# Tuning an antibody Fv against a cupin domain

A tyrosine stands out in a loop near the C-terminus of the target, a cupin type-2 domain-containing protein from Pseudomonadota. With a nearby phenylalanine, it offers aromatic surface at a site built from both strands and loops. All structures and binding effects here are computed, not measured, and may be mistaken.

Target sequence: MDTVITVNLSPEILFETENVLVRRMSLAPYEIAPLHFHTQVHEYIVCLNGKIAVAVKNDNFEAVLLPGQSINIPPAKSHQIKNMIDSVSQYLLTQSGGTYDFCDAPA

Starting Fv: VH: EVQLVESGGGLVQPGGSLRLSCAASGFYYPNPTMHWVRQAPGKGLEWVASINPVRSQKYYADSVKGRFTISADTSKNTAYLQMNSLRAEDTAVYYCAREFYDPENPGNFAYWGQGTLVTVSS VL: DIQMTQSPSSLSASVGDRVTITCRASQSISRRLAWYQQKPGKAPKLLIYSASSLQSGVPSRFSGSRSGTDFTLTISSLQPEDFATYYCQQNYSYPFTFGEGTKVEIK

Here is the predicted structure of the unmutated complex.
């Protein structure tokens, strides 16, 4: 029987206006989020806890972010966020600049 | 192409048990979260249970807590719903559902199976 | 639990009409609302996610909007294939809950 661990890893809204959404995001140990892009939305990502990597496929670029370090992801840039450690990592995700969409990006 | 295939439905007496399965294939980045949604004849949609095996989380509707158990075999990309102590009000088409994988906005059921009918009748 | 109050329960409209269906959440759910279409004997189909984002493959006559806790699905020019039942769903928190549905009849 699986042990159910109640850990709140859901996105947490910190601030929201008509045009800006700021959330605290959480990644499980070694979690790899999907490669994707947004057609209009600009993202600002700040590592809050732990260690994350942000890969930008178009540029063959990967930034490793420690707490306090950040990266901007402009619209149309395919990117993927990974938790690099065996514990929860958290990051601040600020989104602005247009209508939200979530576009799959093939490898 | 993405496919979700439910199985295990059928006719069962009150107090009986059934185990539903949902096998998934064709996902490029499969969302780890797996869902069951049911629809009683002539009624609306009711979310039943969810499991996220990566985050070790399970959730149940109040109407099924203590009677239903959701589980997953991630190596087979398959979810299960063990239904015990079945009642007439559990009669429904049971759909499995999966999200498109947007971890920023979970719970958008983009993929559905065709459903499996569970009938609980004497 | 978050209750989703959907109205109307049914409506009749002519081809070409503008149709509006509403959902009210019992508390703030941010933009965490989806709209589904279901035709008899078929599984539901996702139309709108995040209150206003159009799912891939869905005709542009469908749109979604939000004002506070009030959410609206609009069909700008009703087509014969739009005869169906429509459901809203909040995915802000578990348990996920659906509205009771709106049956759209073409007359």
């Amino acid at each position: 029987m699986d042990t159910v661990i109640t850990v709140n890893l859901s996105p947490e809204i910190l601030f929201e206006t008509e045009n800006v959404l700021v959330r605290r995001m959480s990644l499980a140990p070694y979690e790899i989020a999907p490669l994707h892009f947004h057609t209009q939305v600009h993202e600002y990502i700040v590592c809050l806890n732990g260690k994350i990597a942000v890969a930008v496929k178009n540029d063959n670029f990967e930034a490793v972010l420690l707490p306090g370090q950040s990266i901007n992801i402009p619209p149309a840039k395919s990117h993927q966020i990974k938790n690099m450690i065996d514990s929860v990592s958290q990051y601040l995700l600020t989104q602005s600049g247009g209508t939200y969409d979530f576009c799959d990006a093939p490898a | 192409e993405v496919q979700l295939v439910e199985s295990g439905g059928g006719l069962v007496q009150p107090g009986g048990s059934l185990r539903l399965s949902c096998a998934a294939s064709g996902f490029y980045y499969p969302n780890p979260t797996m869902h069951w949604v049911r629809q009683a004849p002539g009624k609306g949609l009711e979310w039943v249970a969810s499991i996220n095996p990566v985050r070790s989380q399970k959730y149940y509707a109040d109407s099924v807590k203590g009677r239903f158990t959701i589980s997953a075999d991630t190596s087979k990309n398959t979810a299960y719903l063990q239904m015990n102590s079945l009642r007439a009000e559990d009669t429904a088409v049971y759909y499995c559902a999966r999200e498109f994988y947007d971890p920023e906005n979970p719970g958008n059921f983009a993929y559905w199976g065709q459903g499996t009918l569970v009938t609980v009748s004497s | 639990d978050i209750q989703m109050t959907q109205s109307p329960s049914s409506l009749s409209a002519s081809v070409g009409d503008r149709v509006t269906i509403t959902c009210r959440a019992s508390q703030s759910i941010s933009r965490r609302l989806a709209w589904y279409q279901q035709k008899p004997g078929k599984a539901p189909k996702l139309l709108i996610y995040s209150a206003s984002s159009l799912q891939s493959g869905v005709p542009s006559r469908f749109s979604g909007s939000r004002s506070g806790t009030d959410f609206t699905l609009t069909i700008s020019s009703l087509q014969p294939e739009d005869f169906a039942t429509y459901y809203c769903q909040q995915n802000y928190s578990y348990p996920f809950t659906f509205g009771e549905g709106t049956k759209v009849e073409i007359k």

Numbering is sequential along each chain and follows no antibody scheme. Heavy-chain and light-chain residues belong to the binder. Each round is made from, and compared with, the best design so far.

## Round 1

I'd call heavy-chain Tyr29Asp + Arg55Tyr + Phe100Gly + Glu104Asp a loser for predicted binding, by a wide margin. The variant cannot be placed reliably on the target, so only the old contacts offer clues.

Heavy-chain Tyr29 lies against target Pro34 and Leu35, heavy-chain Arg55 pairs with target Glu31, and heavy-chain Phe100 meets target Phe102. Heavy-chain Glu104 reaches target Arg23, Gln95 and Tyr100. Stripping away rings while shortening that glutamate plausibly removes too much support, though no single change can be blamed. The starting design stays.

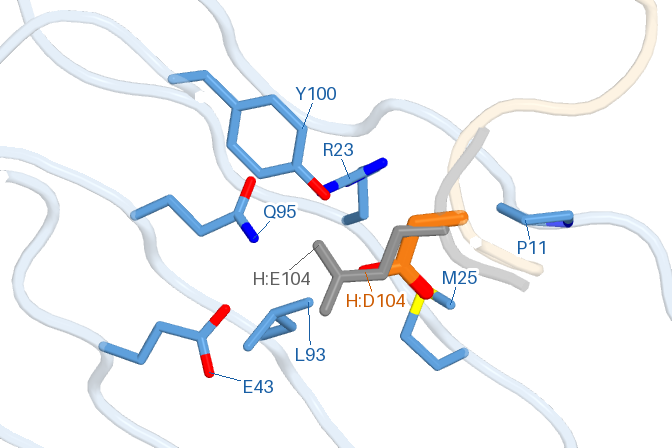
Heavy-chain Glu104Asp, with the old side chain gray, the new one orange, and target residues including Arg23, Gln95 and Tyr100 blue. In every panel, a dashed line is a polar contact in that particular model; the discussion ignores those that don't recur across predictions.

## Round 2

The variant with heavy-chain Asn52Arg + Lys58Ile + Tyr101Asn and light-chain Ser52Lys is predicted to bind about as strongly. Position 52 has no lasting target contact in either chain, before or after. Heavy-chain Ile58 loses the lysine's contact with target Val4, while heavy-chain Asn101 still rests on target Pro34. Little moves at the interface, and the changes are dropped.

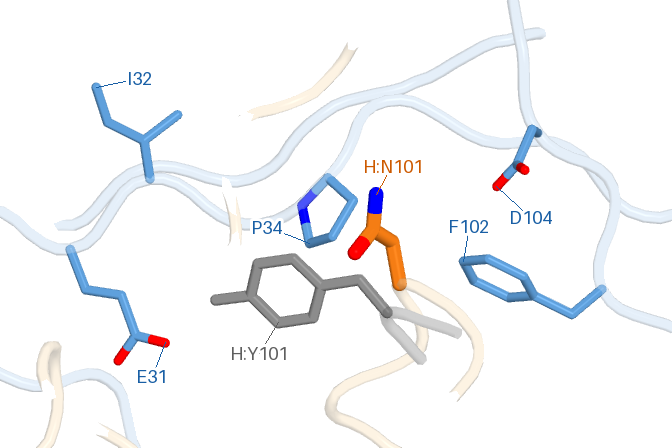
Heavy-chain Tyr101Asn near target Pro34, Phe102 and Asp104.

## Round 3

As for heavy-chain Phe100Ile + Tyr101Trp + Asp102Gly with light-chain Tyr92Phe, the modelled binder ends up binding about as well as before. Heavy-chain Gly102 gives up the aspartate's hydrogen bond to target Tyr100, but heavy-chain Ile100 and Trp101 both lean on target Phe102. Nonpolar contact may offset the polar loss. The starting design remains the best so far.

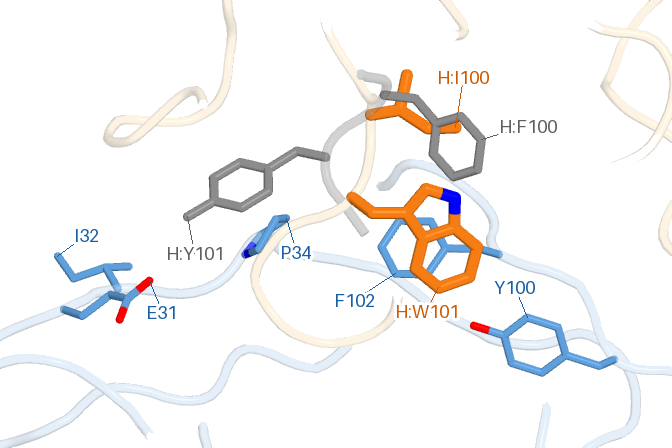
Heavy-chain Phe100Ile + Tyr101Trp beside target Pro34, Tyr100 and Phe102.

## Round 4

I'd call heavy-chain Pro103Tyr with light-chain Tyr92Leu a winner for predicted binding. The proline, in CDR-H3, touches target Pro34 and Phe102. Tyrosine keeps those, extends to target Met25, Ala33 and His36, and hydrogen-bonds to target Tyr91. Next door, heavy-chain Glu104 gains a hydrogen bond to target His36.

Light-chain position 92 only grazes target Ile13 either way. A ring filling a largely nonpolar hollow is therefore the likelier explanation, although the round does not separate the changes. Both are carried forward.

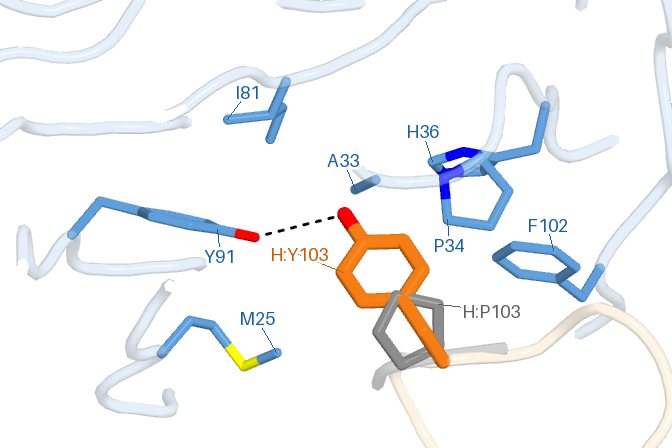
Heavy-chain Pro103Tyr among target Met25, Ala33, Pro34, His36 and Tyr91.

## Round 5

The variant with heavy-chain Asp102Asn and light-chain Ser30Arg is expected to bind far less strongly. Heavy-chain Asn102 keeps the hydrogen bond to target Tyr100 but no longer packs against it. Light-chain Arg30 turns a hydrogen bond with target Glu16 into a salt bridge, which looks favorable.

Elsewhere, heavy-chain Tyr103 leaves target His36 and heavy-chain Pro106 leaves target Pro11. CDR-H3 may be less well seated, but the contacts hardly account for so large a drop. Neither change is kept.

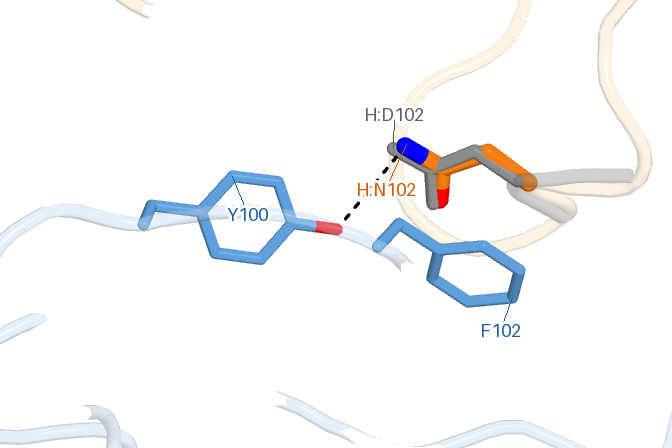
Heavy-chain Asp102Asn with target Tyr100 and Phe102.

## Round 6

As for heavy-chain Arg55Tyr, the binder ends up binding better in the prediction. This CDR-H2 arginine forms a salt bridge with target Glu31 and hydrogen bonds to the backbone of target Leu9 and Ser26. Tyrosine gives these up and lies against target Leu9 and Ala28. Burying a ring may repay the loss, since exposed polar links must compete with water. The change is kept.

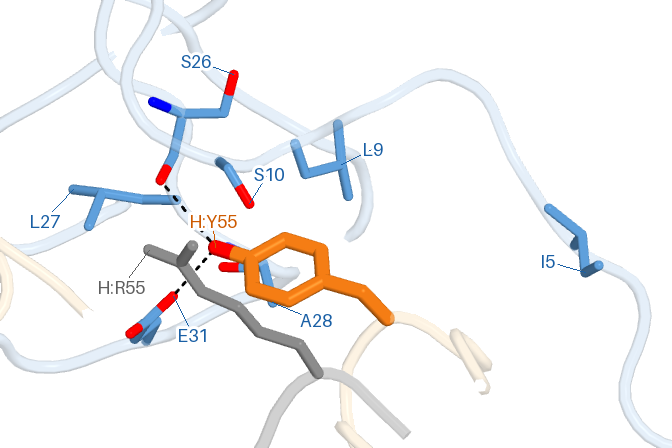
Heavy-chain Arg55Tyr near target Leu9, Ser26, Ala28 and Glu31.

## Round 7

I'd call heavy-chain Tyr55Arg + Gln57Glu with light-chain Arg31Ile + Ser52Arg a winner for computed binding. Heavy-chain Arg55 returns with its earlier polar links. Light-chain Ile31 trades a salt bridge with target Glu16 for nonpolar contact with target Tyr100. Heavy-chain Glu57 now brushes target Val7 and Leu9, and light-chain position 52 still just skims target Thr99. Meanwhile, heavy-chain Glu104 loses its salt bridge to target Arg23 and hydrogen-bonds to target His38.

Since the reversal undoes a favorable change, the gain probably comes from the others as a group, perhaps through the isoleucine's packing. All four are carried forward.

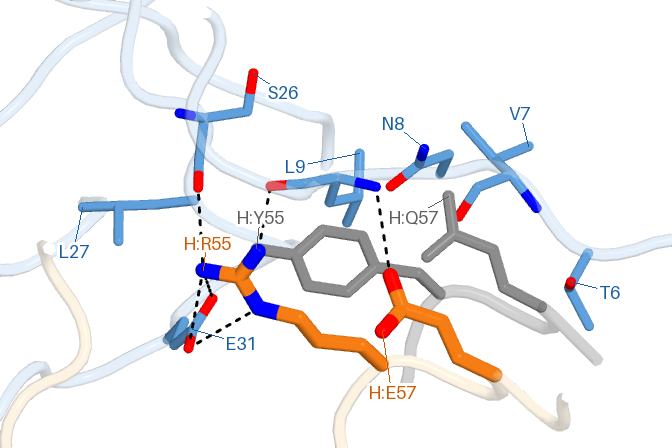
Heavy-chain Tyr55Arg + Gln57Glu alongside target Val7, Leu9, Ser26 and Glu31.

## Round 8

The heavy-chain Pro106Met variant is predicted to bind much less strongly. Proline sits against target Pro11, whereas methionine scarcely reaches target Ser10. The effect spreads along CDR-H3: heavy-chain Asp102 stops packing against target Tyr100, and heavy-chain Glu104 loses its bond to target His38. Proline restricts the backbone, so it likely holds this loop in shape. It stays in the design.

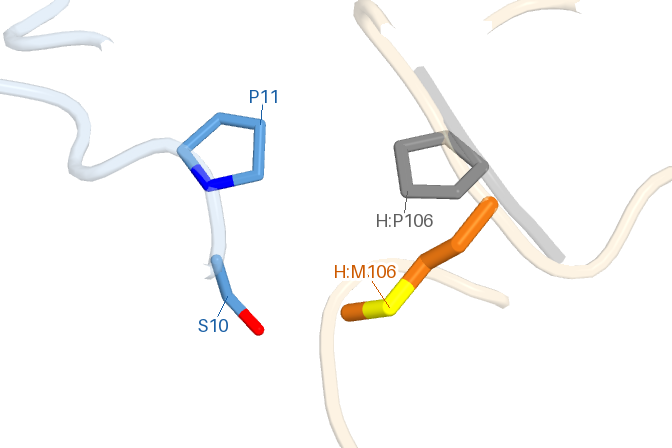
Heavy-chain Pro106Met opposite target Ser10 and Pro11.

## Round 9

As for heavy-chain Tyr103Gln, predicted binding ends up about where it was. Glutamine loses the ring's contacts with target Met25, Pro34, His36 and Phe102, but touches target Leu27 and Ala33 and retains the hydrogen bond to target Tyr91. A long side chain with a polar tip can apparently stand in for the ring. The best design so far keeps its tyrosine.

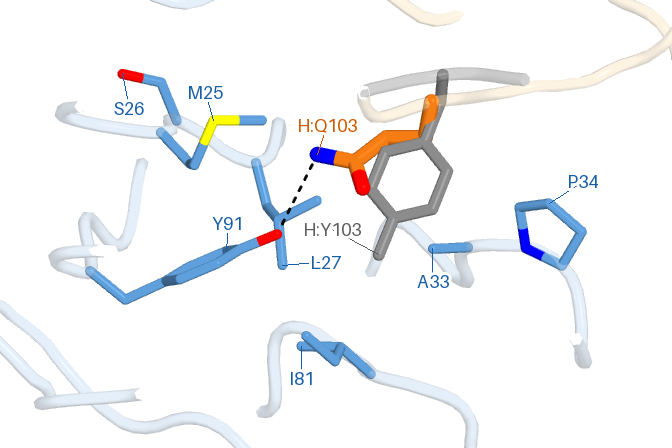
Heavy-chain Tyr103Gln among target Leu27, Ala33, Pro34 and Tyr91.

## Round 10

I'd call heavy-chain Tyr101Met + Tyr103Phe with light-chain Tyr49Phe + Leu92Ile a loser for modelled binding. Without their hydroxyls, heavy-chain Phe103 cannot hydrogen-bond to target Tyr91, nor light-chain Phe49, a framework residue, to the backbone of target Phe102. Heavy-chain Met101 also leaves target Pro34, and light-chain Ile92 leaves target Ile13. The missing hydroxyls are plausible causes, but their effect cannot be separated from the lost packing. Nothing is kept.

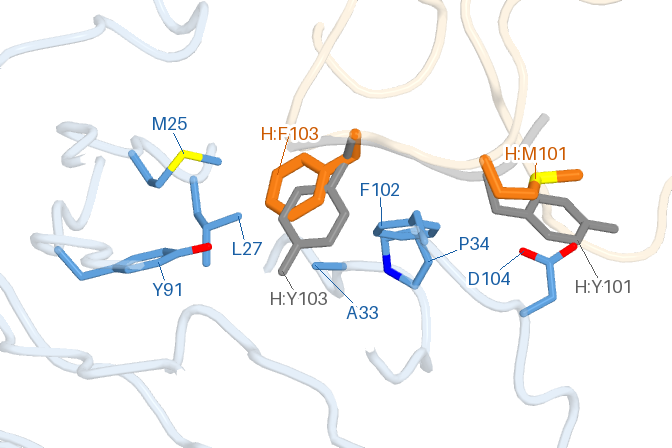
Heavy-chain Tyr101Met + Tyr103Phe with target Met25, Pro34, Tyr91 and Asp104.

## Round 11

The heavy-chain Ser56Gly variant is expected to bind about as strongly. By this stage the CDR-H2 serine has no consistent partner, and glycine makes only glancing contact with target Val4. The side chain seems to contribute little, and the change is not adopted.

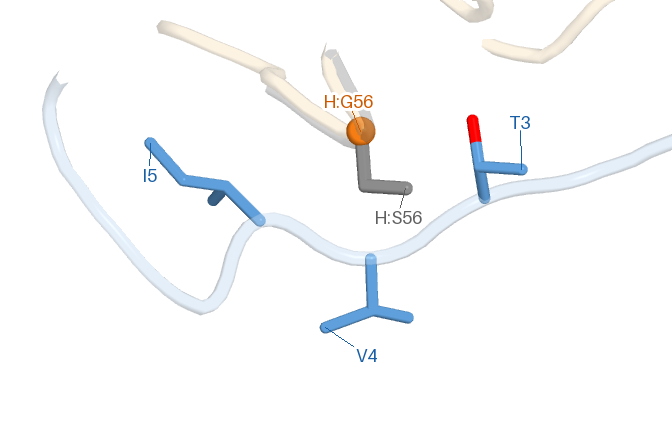
Heavy-chain Ser56Gly near target Thr3, Val4 and Ile5.

## Round 12

As for heavy-chain Tyr59Val, the binder ends up with much the same computed affinity. Neither the ring nor the small branched replacement engages the target steadily from this CDR-H2 position, so there is presumably little to lose. Tyrosine stays.

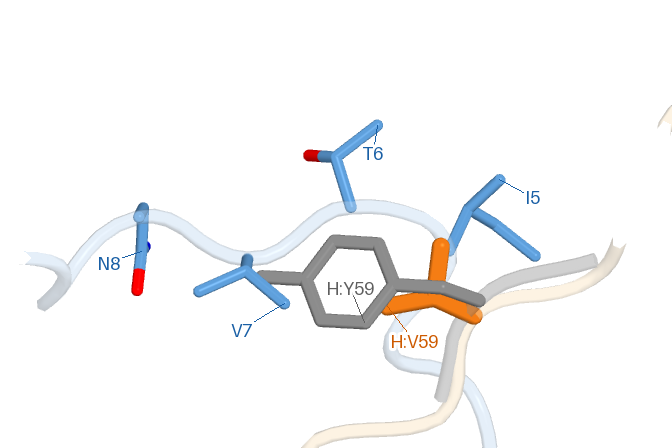
Heavy-chain Tyr59Val with the target stretch from Ile5 to Asn8.

## Round 13

I'd call heavy-chain Tyr59Leu neutral for predicted binding. Leucine reaches farther than valine, yet like tyrosine it finds no stable hold on the target. This supports reading the position as peripheral, and the best design so far is unchanged.

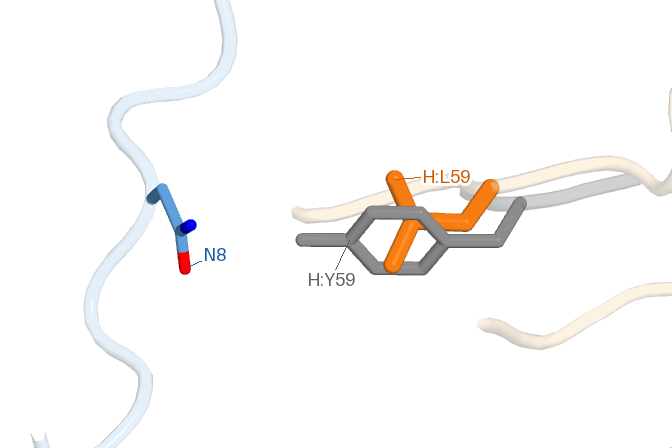
Heavy-chain Tyr59Leu and target Asn8.

## Round 14

The heavy-chain Tyr101His variant probably binds as strongly, going by the prediction. Tyrosine rests against target Pro34 and Asp104; histidine keeps the former contact and hydrogen-bonds to the latter. The new bond may merely balance the smaller ring's reduced packing. The change is set aside.

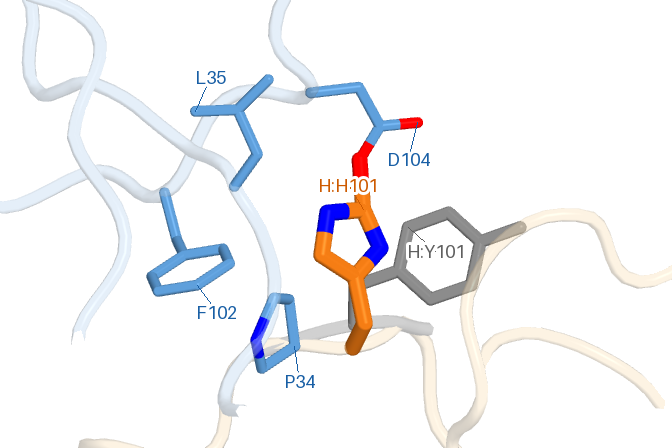
Heavy-chain Tyr101His beside target Pro34 and Asp104.

## Round 15

As for heavy-chain Tyr29His + Tyr101Phe, the modelled binder ends up binding about as well as before. In CDR-H1, heavy-chain His29 stays on target Pro34 but loses the hydrogen bond to the backbone of target Ala33. Heavy-chain Phe101 keeps the tyrosine's contacts and spreads onto target Phe102 and Cys103. Loss and gain may cancel, and neither change is retained.

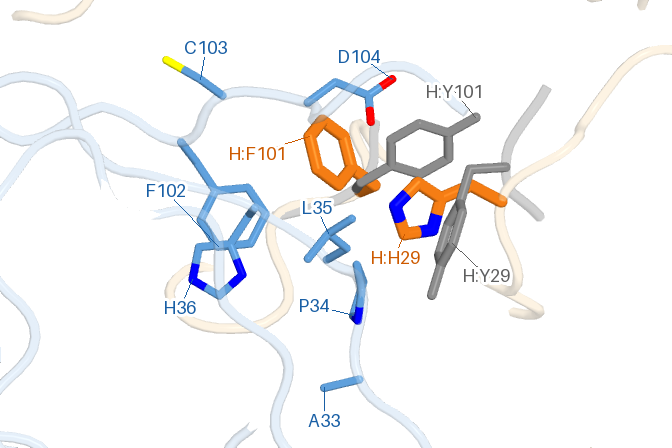
Heavy-chain Tyr29His + Tyr101Phe around target Ala33, Pro34, Phe102 and Asp104.

## Round 16

I'd call heavy-chain Phe100Trp + Tyr103Thr a loser for predicted binding. Heavy-chain Trp100 holds target Phe102 and adds target Asp104. Heavy-chain Thr103, however, retains only target Pro34 among the tyrosine's partners. Threonine is polar like the tolerated glutamine, but seems too short to reach target Ala33 and Tyr91. The bulky tryptophan could also contribute, and both changes are dropped.

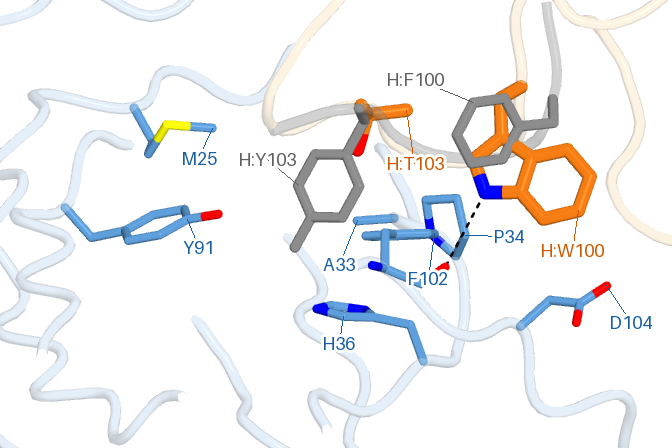
Heavy-chain Phe100Trp + Tyr103Thr with target Pro34, Tyr91, Phe102 and Asp104.

## Round 17

The heavy-chain Tyr101Asn variant is predicted to bind more strongly. Asparagine stays against target Pro34 and replaces packing on target Asp104 with a hydrogen bond. Elsewhere, heavy-chain Glu57 settles onto target Val7, while heavy-chain Asn105 loses its hydrogen bond to target Tyr100.

A compact amide may suit the neighboring carboxylate, but histidine bonds to the same partner without a gain, so that bond is not a full explanation. The same change is part of a neutral set in round 2, suggesting that context matters. This time it is kept.

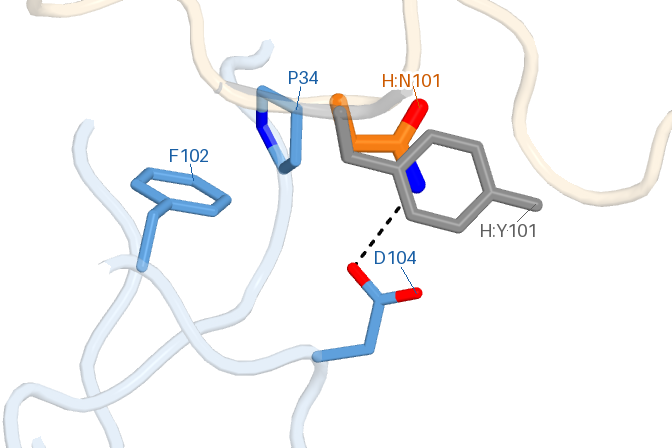
Heavy-chain Tyr101Asn with target Pro34, Phe102 and Asp104.

## The resulting design

Round 17 gives the best design overall, with a confidently modelled interface and far better predicted binding than the start. It carries heavy-chain Gln57Glu + Tyr101Asn + Pro103Tyr and light-chain Arg31Ile + Ser52Arg + Tyr92Leu.

Final Fv: VH: EVQLVESGGGLVQPGGSLRLSCAASGFYYPNPTMHWVRQAPGKGLEWVASINPVRSEKYYADSVKGRFTISADTSKNTAYLQMNSLRAEDTAVYYCAREFNDYENPGNFAYWGQGTLVTVSS VL: DIQMTQSPSSLSASVGDRVTITCRASQSISIRLAWYQQKPGKAPKLLIYSARSLQSGVPSRFSGSRSGTDFTLTISSLQPEDFATYYCQQNLSYPFTFGEGTKVEIK

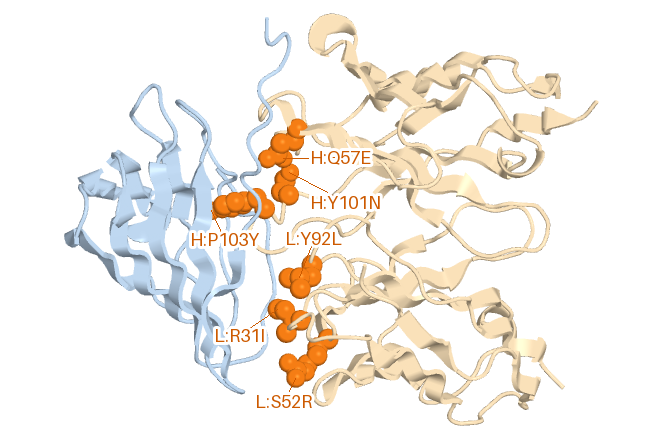
The whole final complex, with the target pale blue, the binder pale orange, and side chains that differ from the start as orange spheres.

## What this target wants from a binder

The predictions favor an interface centered on CDR-H3. Heavy-chain position 103 suits a long side chain with a polar tip, tyrosine or glutamine, reaching toward target Ala33. Its hydrogen bond to target Tyr91 is absent from the final model, so that bond may be dispensable. Heavy-chain position 106 favors proline against target Pro11. Heavy-chain position 101 tolerates several rings but does best with asparagine beside target Asp104.

Heavy-chain Phe100, Asp102 and Glu104 supply packing and hydrogen bonds around target Tyr100 and Phe102, though none is tested alone. The same caution applies to nonpolar light-chain Ile31 and the hydroxyl of light-chain Tyr49, which engage that target loop too. Heavy-chain position 55 accepts arginine or tyrosine, with tyrosine ahead in the direct comparison, while the changes tried at heavy-chain positions 56 and 59 make little difference.

The clearest thing to avoid is replacing heavy-chain Pro106 with a flexible residue such as methionine. The predictions also disfavor combinations that put threonine or phenylalanine at heavy-chain position 103, strip several contacting side chains down at once, or pair heavy-chain Asn102 with light-chain Arg30. An added salt bridge is no guarantee of better predicted binding when CDR-H3 loses its packing.